# Side-chain replacements in a minibinder for HPr

The starting design was a 90-residue minibinder that laid its β-strands against a largely helical face of the phosphocarrier protein HPr from a Clostridiales bacterium.

Target sequence: MLEKRIKVRTGVGLHARPAARLVAEAAKHSCRVTVEYGGRVADAKSILQVLALGVKDGEEILVRVEGDGDAEVLEALAACLDDSAGTEGNGRCCSS

Starting binder sequence: GPYYPGPVMIEPESEDTVNVFIIIRREGYYNIYAEVRKRDIEYLGDNRYRIPVGEDDITYPENVKEVEIEIEEELSENIYRAKRIRVRRR

Structure prediction before any mutation:
Amino acid sequence: MLEKRIKVRTGVGLHARPAARLVAEAAKHSCRVTVEYGGRVADAKSILQVLALGVKDGEEILVRVEGDGDAEVLEALAACLDDSAGTEGNGRCCSS
Amino acid sequence: GPYYPGPVMIEPESEDTVNVFIIIRREGYYNIYAEVRKRDIEYLGDNRYRIPVGEDDITYPENVKEVEIEIEEELSENIYRAKRIRVRRR
Repeated sequence: MLEKRIKVRTGVGLHARPAARLVAEAAKHSCRVTVEYGGRVADAKSILQVLALGVKDGEEILVRVEGDGDAEVLEALAACLDDSAGTEGNGRCCSS
Repeated sequence: GPYYPGPVMIEPESEDTVNVFIIIRREGYYNIYAEVRKRDIEYLGDNRYRIPVGEDDITYPENVKEVEIEIEEELSENIYRAKRIRVRRR
């Protein structure tokens, strides 16, 4: 199990397209993936739970990954949260 | 294709578009995000709607073409219980 505090740098927080990219990436893996914010925990494989967190741009979340390949999965998820290096709009971090 | 009950979120994005978010926690476990023009949502009668999913929208599993939903009730602002959700893939 690995966990990391990650600052959300998407310009819009953890909402809409960035949230969908994070969730799609998490869903590709058998690991258990959670996001914690403000004392609440969301299943990162559930778009509605992630949206319900209400994470704004510039805020930190705690990402936990439990299972095989946890380091690689955590790195991929972190990349979804940082759109500063992004090319125009096609979330490579979360595309398969 | 298969039919599933589940929650659906439909929120305004602009005057002309909405964001649609769907999760189905059954076989194939779908997460669907679509940004949809309101005029492209087809009302089928009886609280049923057909919602197109574009190639730039984000789904897992991938290649979702459209969803049909039958809305049963509003649970809270922008969140609905769908009695039936049917996913069609490309």

The binder's Phe21, Asn31, Tyr33, Ile58 and Tyr60 covered a patch that included the target's Ala16, Ala20, Val23, Ala24, Ile47 and Leu51. Its Pro7, Met9 and Ile23 gathered around the target's Leu48, while its Glu11 and Glu35 made polar contacts with the target's His15 and Arg17, respectively.

All structures and outcomes described here were computed, not measured. Each mutant was built from and compared with the best design so far, called the reference. Replacements always refer to the binder.

## 1. Asn31Trp and Ile58His

For the binder carrying Asn31Trp and Ile58His, predicted association was strongly disfavored relative to the reference. Asn31, on strand 3, had touched the target's Val23 and Ile47 and hydrogen-bonded to the backbone of Lys45 and Ile47. Ile58, on strand 6, had rested against the target's Arg17, Ala20 and Arg21. The mutant could not be placed reliably; tryptophan's bulk or histidine's polarity may have been responsible.

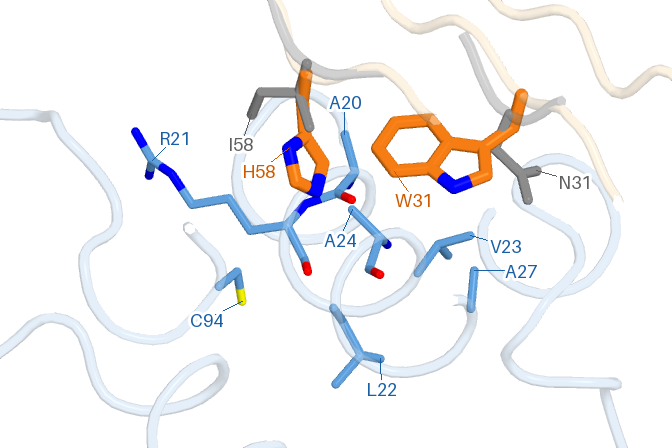
Asn31Trp and Ile58His laid onto the earlier pose near the target's Ala20, Arg21, Val23 and Ala24, with old side chains gray, new ones orange and target residues blue. Only one of the repeated predictions is pictured each time, with dashes for its possible hydrogen bonds; some don't hold up in repeat predictions, and the text doesn't count them.

## 2. Glu35Asp and Glu62Asp

Predicted affinity fell sharply following Glu35Asp and Glu62Asp. Glu35, on strand 3, had formed a salt bridge with the target's Arg17, whereas Glu62, in a loop, had no lasting contact. Both replacements kept the charge but shortened its reach. No dependable binding position emerged, and the cause remained unclear.

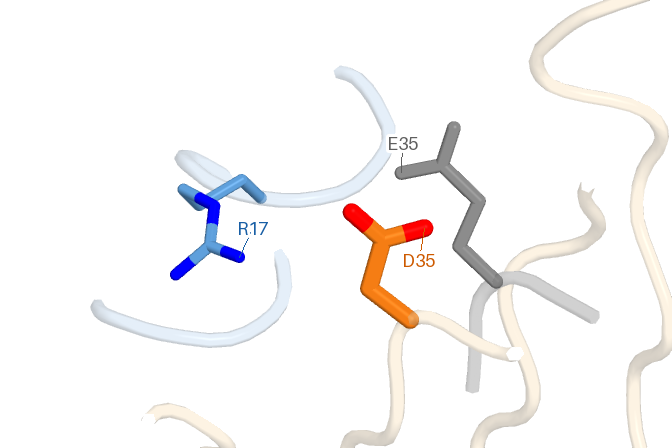
Glu35Asp beside the target's Arg17.

## 3. Asn31His and Tyr33Asn

The computed affinity of the Asn31His, Tyr33Asn mutant came out far behind the reference, and its placement was uncertain. Tyr33, on strand 3, had covered the target's Ala16, Arg17 and Ala20, which a small amide would do poorly. Histidine may also have fitted badly where Asn31 had met the target's backbone.

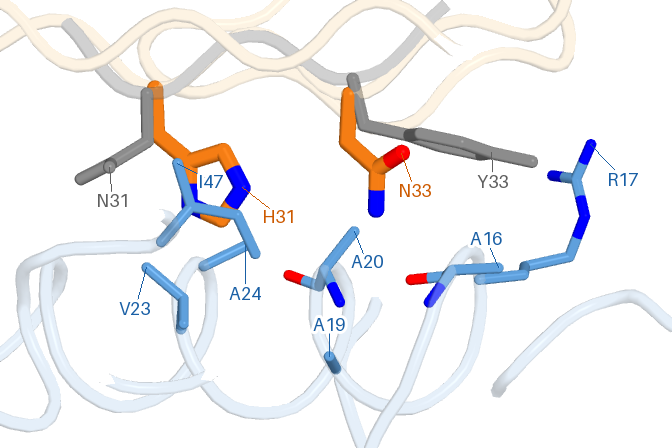
Asn31His and Tyr33Asn laid onto the earlier pose near the target's Ala16, Arg17, Ala20, Val23 and Ile47.

## 4. Pro7Glu

Relative to the reference, Pro7Glu greatly strengthened the predicted association, and this mutant became the new reference. Proline, on strand 1, had leaned on the target's Leu48, which glutamate only grazed. Elsewhere, the binder's Tyr29 gained a hydrogen bond to the target's Asp43. The local contacts did not explain so large a gain, but proline lacks a backbone NH and suits strands poorly, so its removal may have helped.

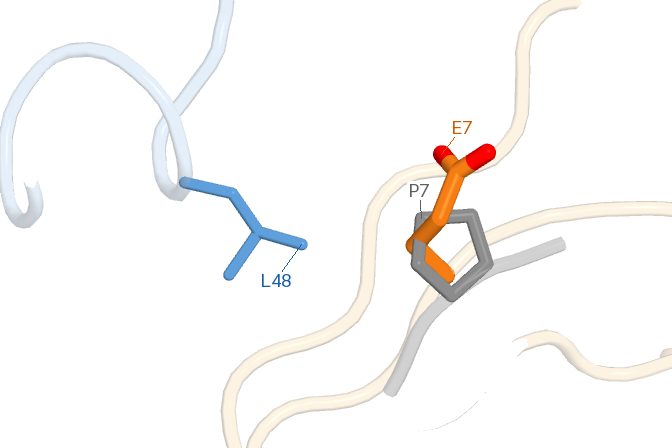
Pro7Glu beside the target's Leu48.

## 5. Met9Lys and Phe21Tyr

When modeled together, Met9Lys and Phe21Tyr appeared to enhance binding, and both joined Glu7 in the reference. Lys9, on strand 1, lay against the target's Leu48 as methionine had. Tyr21, on strand 2, kept the ring's contacts with the target's Ala16, Ile47 and Leu51 and added a hydrogen bond to the Ala16 backbone. That bond was a plausible source of the gain, although neither replacement was tested alone.

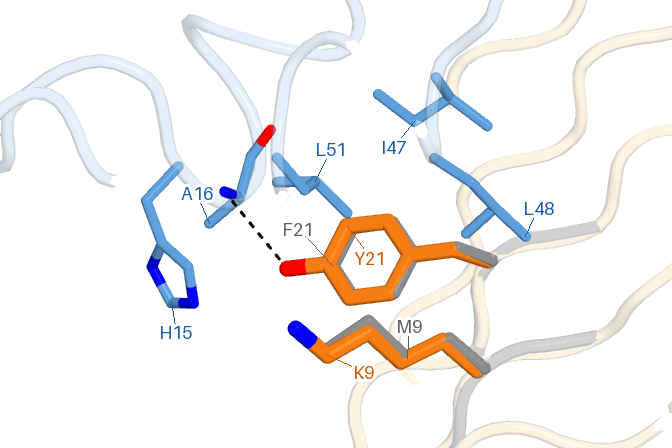
Phe21Tyr and Met9Lys near the target's Ala16, Ile47, Leu48 and Leu51.

## 6. Tyr33Trp

With Tyr33Trp, predicted association was on par with the reference, which kept tyrosine. Tryptophan covered the same target residues, Ala16, Arg17 and Ala20. Either flat ring apparently sufficed over the small alanine side chains.

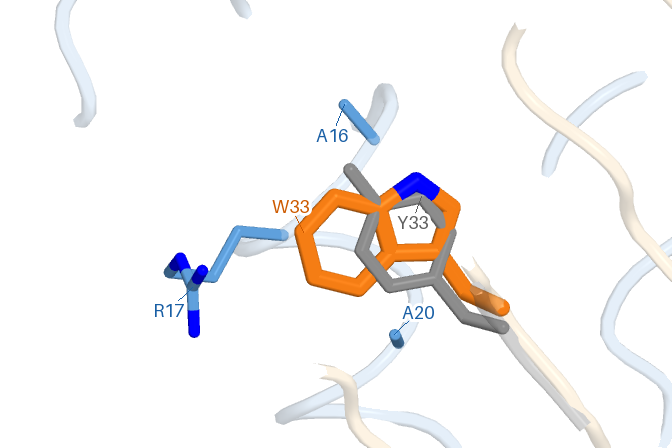
Tyr33Trp against the target's Ala16, Arg17 and Ala20.

## 7. Ile58Val

Predicted affinity was maintained following Ile58Val, and the reference kept isoleucine. Valine, one carbon smaller, still met the target's Ala20 and Arg21 but no longer reached Arg17. That contact seemed to contribute little.

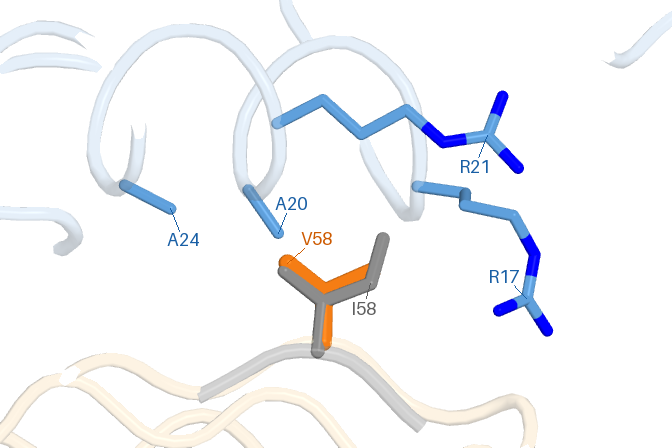
Ile58Val near the target's Arg17, Ala20, Arg21 and Ala24.

## 8. Tyr33Gln

The Tyr33Gln mutant came out far behind the reference in computed affinity. Glutamine touched only the target's Ala20, giving up Ala16 and Arg17. Together with the tryptophan result, this suggested that the site needed the broad surface of a ring.

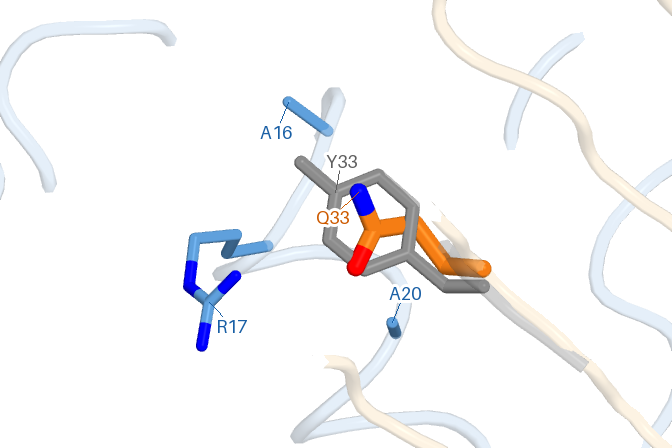
Tyr33Gln near the target's Ala16, Arg17 and Ala20.

## 9. Ile22Val and Glu35Asn

Ile22Val and Glu35Asn did not appreciably alter the predicted association, and neither was retained. On strand 2, isoleucine and valine alike only brushed the target's Ile47. Glu35 had only marginal contact with the target's Arg17 in this reference, and asparagine made no stable contact. The original salt bridge therefore seemed dispensable, at least in this background.

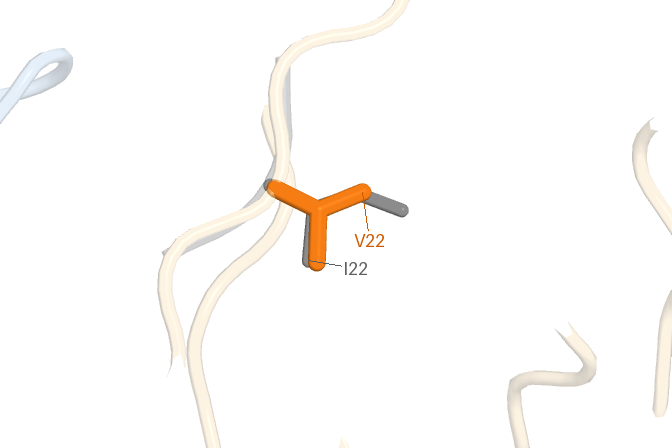
Ile22Val, with no target residue close enough to be drawn.

## 10. Asn31Val

In the model, Asn31Val appeared to leave binding unaffected, so asparagine stayed. Valine gave up the hydrogen bonds to the target's backbone but touched Ala24 as well as Val23 and Ile47. The binder's Ile23 also gained contact with the target's Ile47. Compact nonpolar packing may have compensated for the lost bonds.

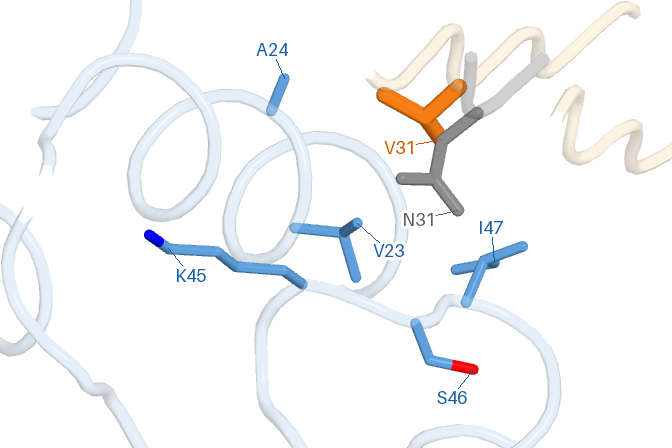
Asn31Val near the target's Val23, Ala24, Lys45 and Ile47.

## 11. Glu11Asp and Asp56Ser

For the binder carrying Glu11Asp and Asp56Ser, predicted association was disfavored. Glu11, on strand 1, had lain against the target's His15 and hydrogen-bonded to it, whereas the shorter aspartate scarcely reached it. In a loop, Asp56 had bonded through its backbone to the target's Arg17, and serine did not hold that contact. Either loss could have mattered.

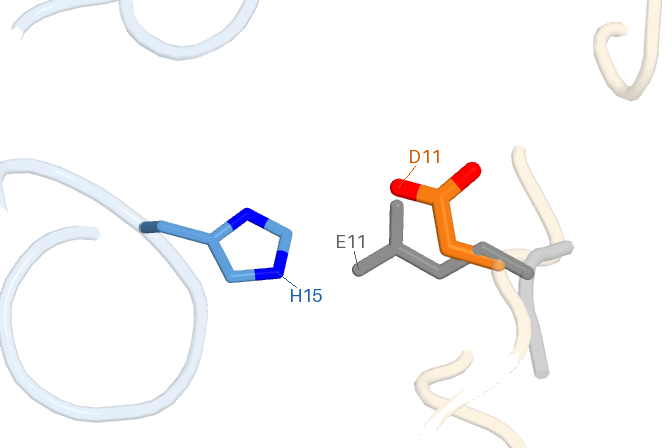
Glu11Asp beside the target's His15.

## 12. Tyr21Leu and Asn31Ser

Predicted affinity decreased steeply following Tyr21Leu and Asn31Ser, and no trustworthy complex was obtained. Leucine lacked the ring and hydroxyl with which Tyr21 had engaged the target's Ala16, Ile47 and Leu51, while serine offered less reach and surface than Asn31. Shrinking two neighbors of the target's Ile47 may have left it poorly covered.

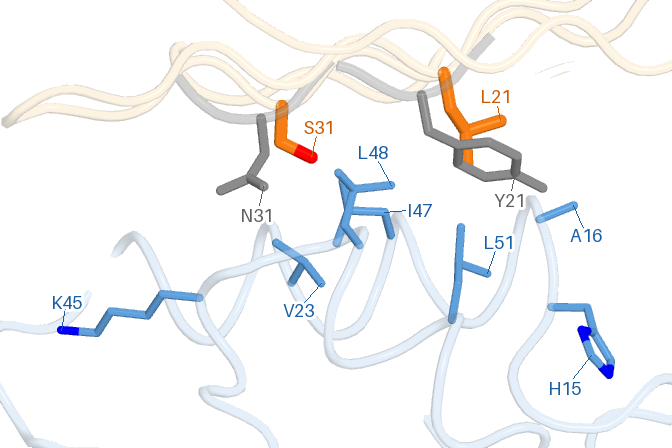
Tyr21Leu and Asn31Ser near the target's Ala16, Val23, Ile47 and Leu51.

## 13. Tyr60Phe

The computed affinity of the Tyr60Phe mutant came out even with the reference, which kept tyrosine. Both rings, on strand 6, rested on the target's Ala24, Ala27 and Lys28, so the hydroxyl seemed unnecessary.

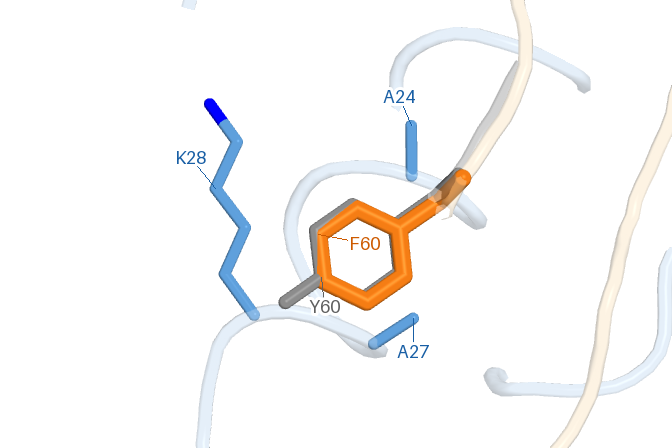
Tyr60Phe against the target's Ala24, Ala27 and Lys28.

## 14. Glu7Met

Glu7Met left the predicted association essentially unchanged and was not adopted. Methionine restored fuller contact with the target's Leu48, to no evident benefit. Since such different side chains performed alike, the earlier gain probably owed more to losing proline than to adding charge.

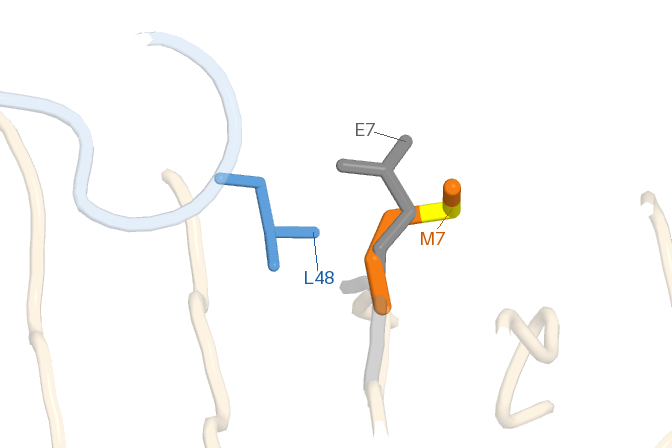
Glu7Met beside the target's Leu48.

## 15. Glu11Gln and Asn31Tyr

Modeled together, Glu11Gln and Asn31Tyr appeared to impair binding severely. The uncharged glutamine lost hold of the target's His15. Tyr31 touched the target's Ala20, Val23, Ala24 and Ile47 but lacked asparagine's bonds to the backbone, and the binder's Tyr60 lost contact with Ala24. The ring may have crowded its neighbor, though the loss at His15 could also have explained the result.

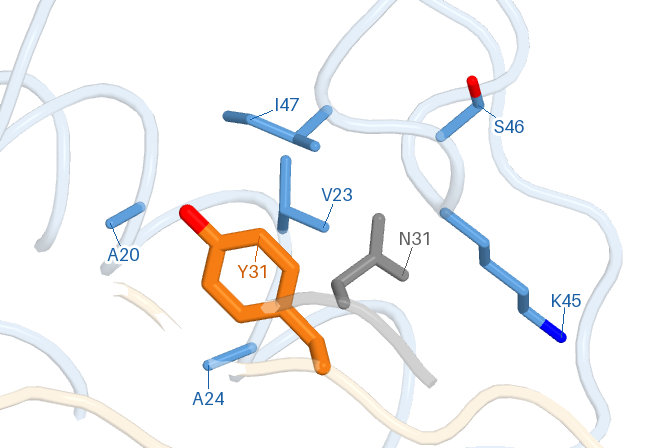
Asn31Tyr near the target's Ala20, Val23, Ala24 and Ile47.

## 16. Glu11Tyr

With Glu11Tyr, predicted association was strongly disfavored relative to the reference. Tyrosine formed no persistent contact with the target, forfeiting both the packing and the hydrogen bond at His15. This single replacement isolated the position's importance. Alongside the aspartate and glutamine mutants, it suggested that glutamate's length and charge both mattered.

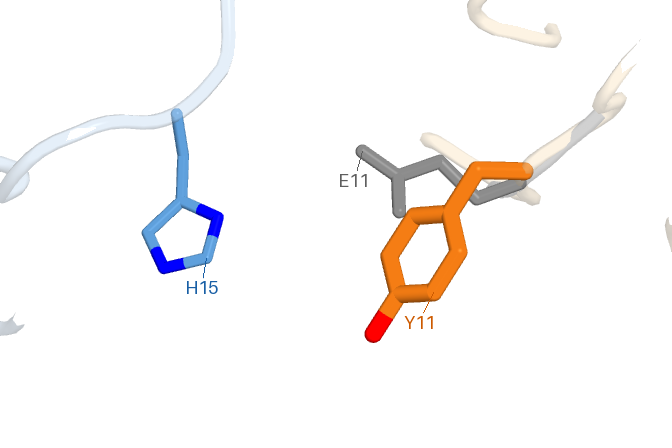
Glu11Tyr beside the target's His15.

## 17. Tyr33Met and Tyr60Ile

Predicted affinity decreased following Tyr33Met and Tyr60Ile. Met33 kept the target's Arg17 and Ala20 but lost Ala16, while Ile60 kept Ala24 and Ala27 and traded Lys28 for Val23. The binder's Ile58 also left the target's Arg17, and its Tyr29 gained contact with Ser46 and a hydrogen bond to Gln49. These gains apparently did not offset the removal of two rings, whose separate costs were unresolved.

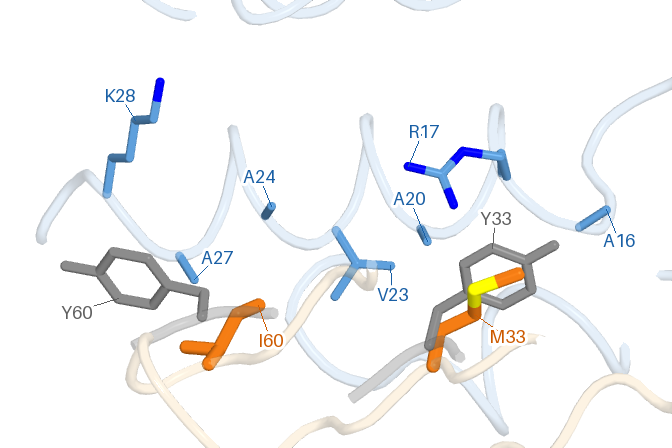
Tyr33Met and Tyr60Ile near the target's Ala16, Arg17, Ala20, Val23, Ala24, Ala27 and Lys28.

## 18. Ile23Glu and Glu74Arg

The Ile23Glu, Glu74Arg mutant came out ahead in computed affinity and became the reference. Glu23, on strand 2, preserved isoleucine's packing against the target's Ser46 and Leu48 and added hydrogen bonds to Ser46 and the backbone of Ile47 and Leu48. Those two residues begin a helix, where free NH groups suit a carboxylate. Position 74, on strand 7, had no steady contact before or after, making Glu23 the likelier contributor, though it was not isolated.

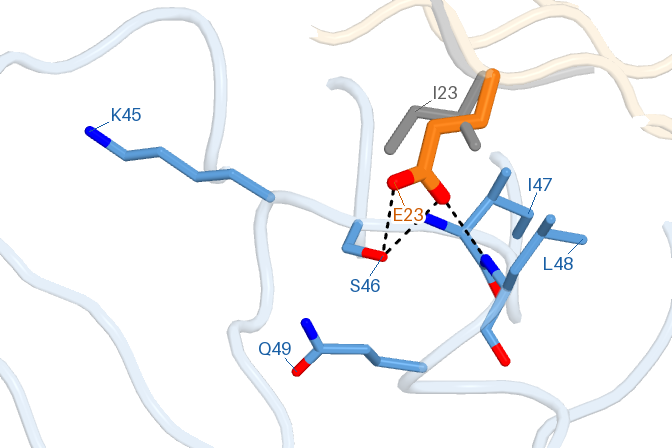
Ile23Glu near the target's Ser46, Ile47 and Leu48.

## The final design and the target's preferences

The best design carried Pro7Glu, Met9Lys, Phe21Tyr, Ile23Glu and Glu74Arg. It was predicted to bind far better than the starting design, with a confidently modeled interface.

Final binder sequence: GPYYPGEVKIEPESEDTVNVYIEIRREGYYNIYAEVRKRDIEYLGDNRYRIPVGEDDITYPENVKEVEIEIEERLSENIYRAKRIRVRRR

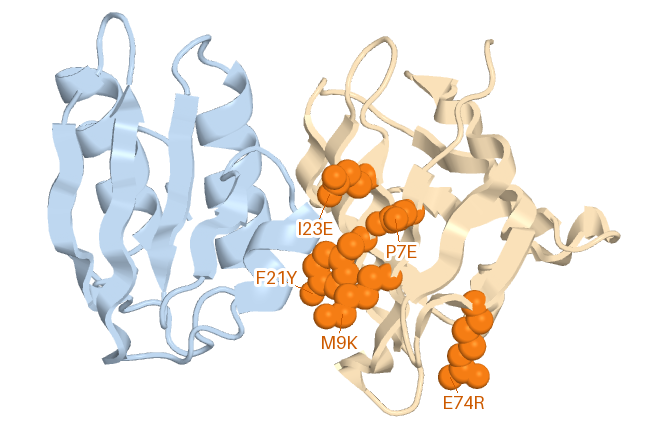
The final complex, with the target pale blue, the binder pale orange and side chains differing from the start as orange spheres.

The predictions favored a binder that covered the target's alanine-rich surface with rings: tyrosine or tryptophan at position 33, tyrosine or phenylalanine at 60, and tyrosine at 21, where it also bonded to the target's Ala16 backbone. Isoleucine or valine served at 58. Around this patch they favored glutamate at 11, facing the target's His15, and, on the evidence of a paired replacement, glutamate at 23, facing the helix that begins at the target's Ile47.

Position 31 accepted compact asparagine or valine; mutants with a ring or serine there fared very poorly, although each carried a second change. The clearest choices to avoid, according to the predictions, were proline at 7, where glutamate and methionine both served, glutamine in place of the ring at 33, and replacements at 11 that lost hold of the target's His15.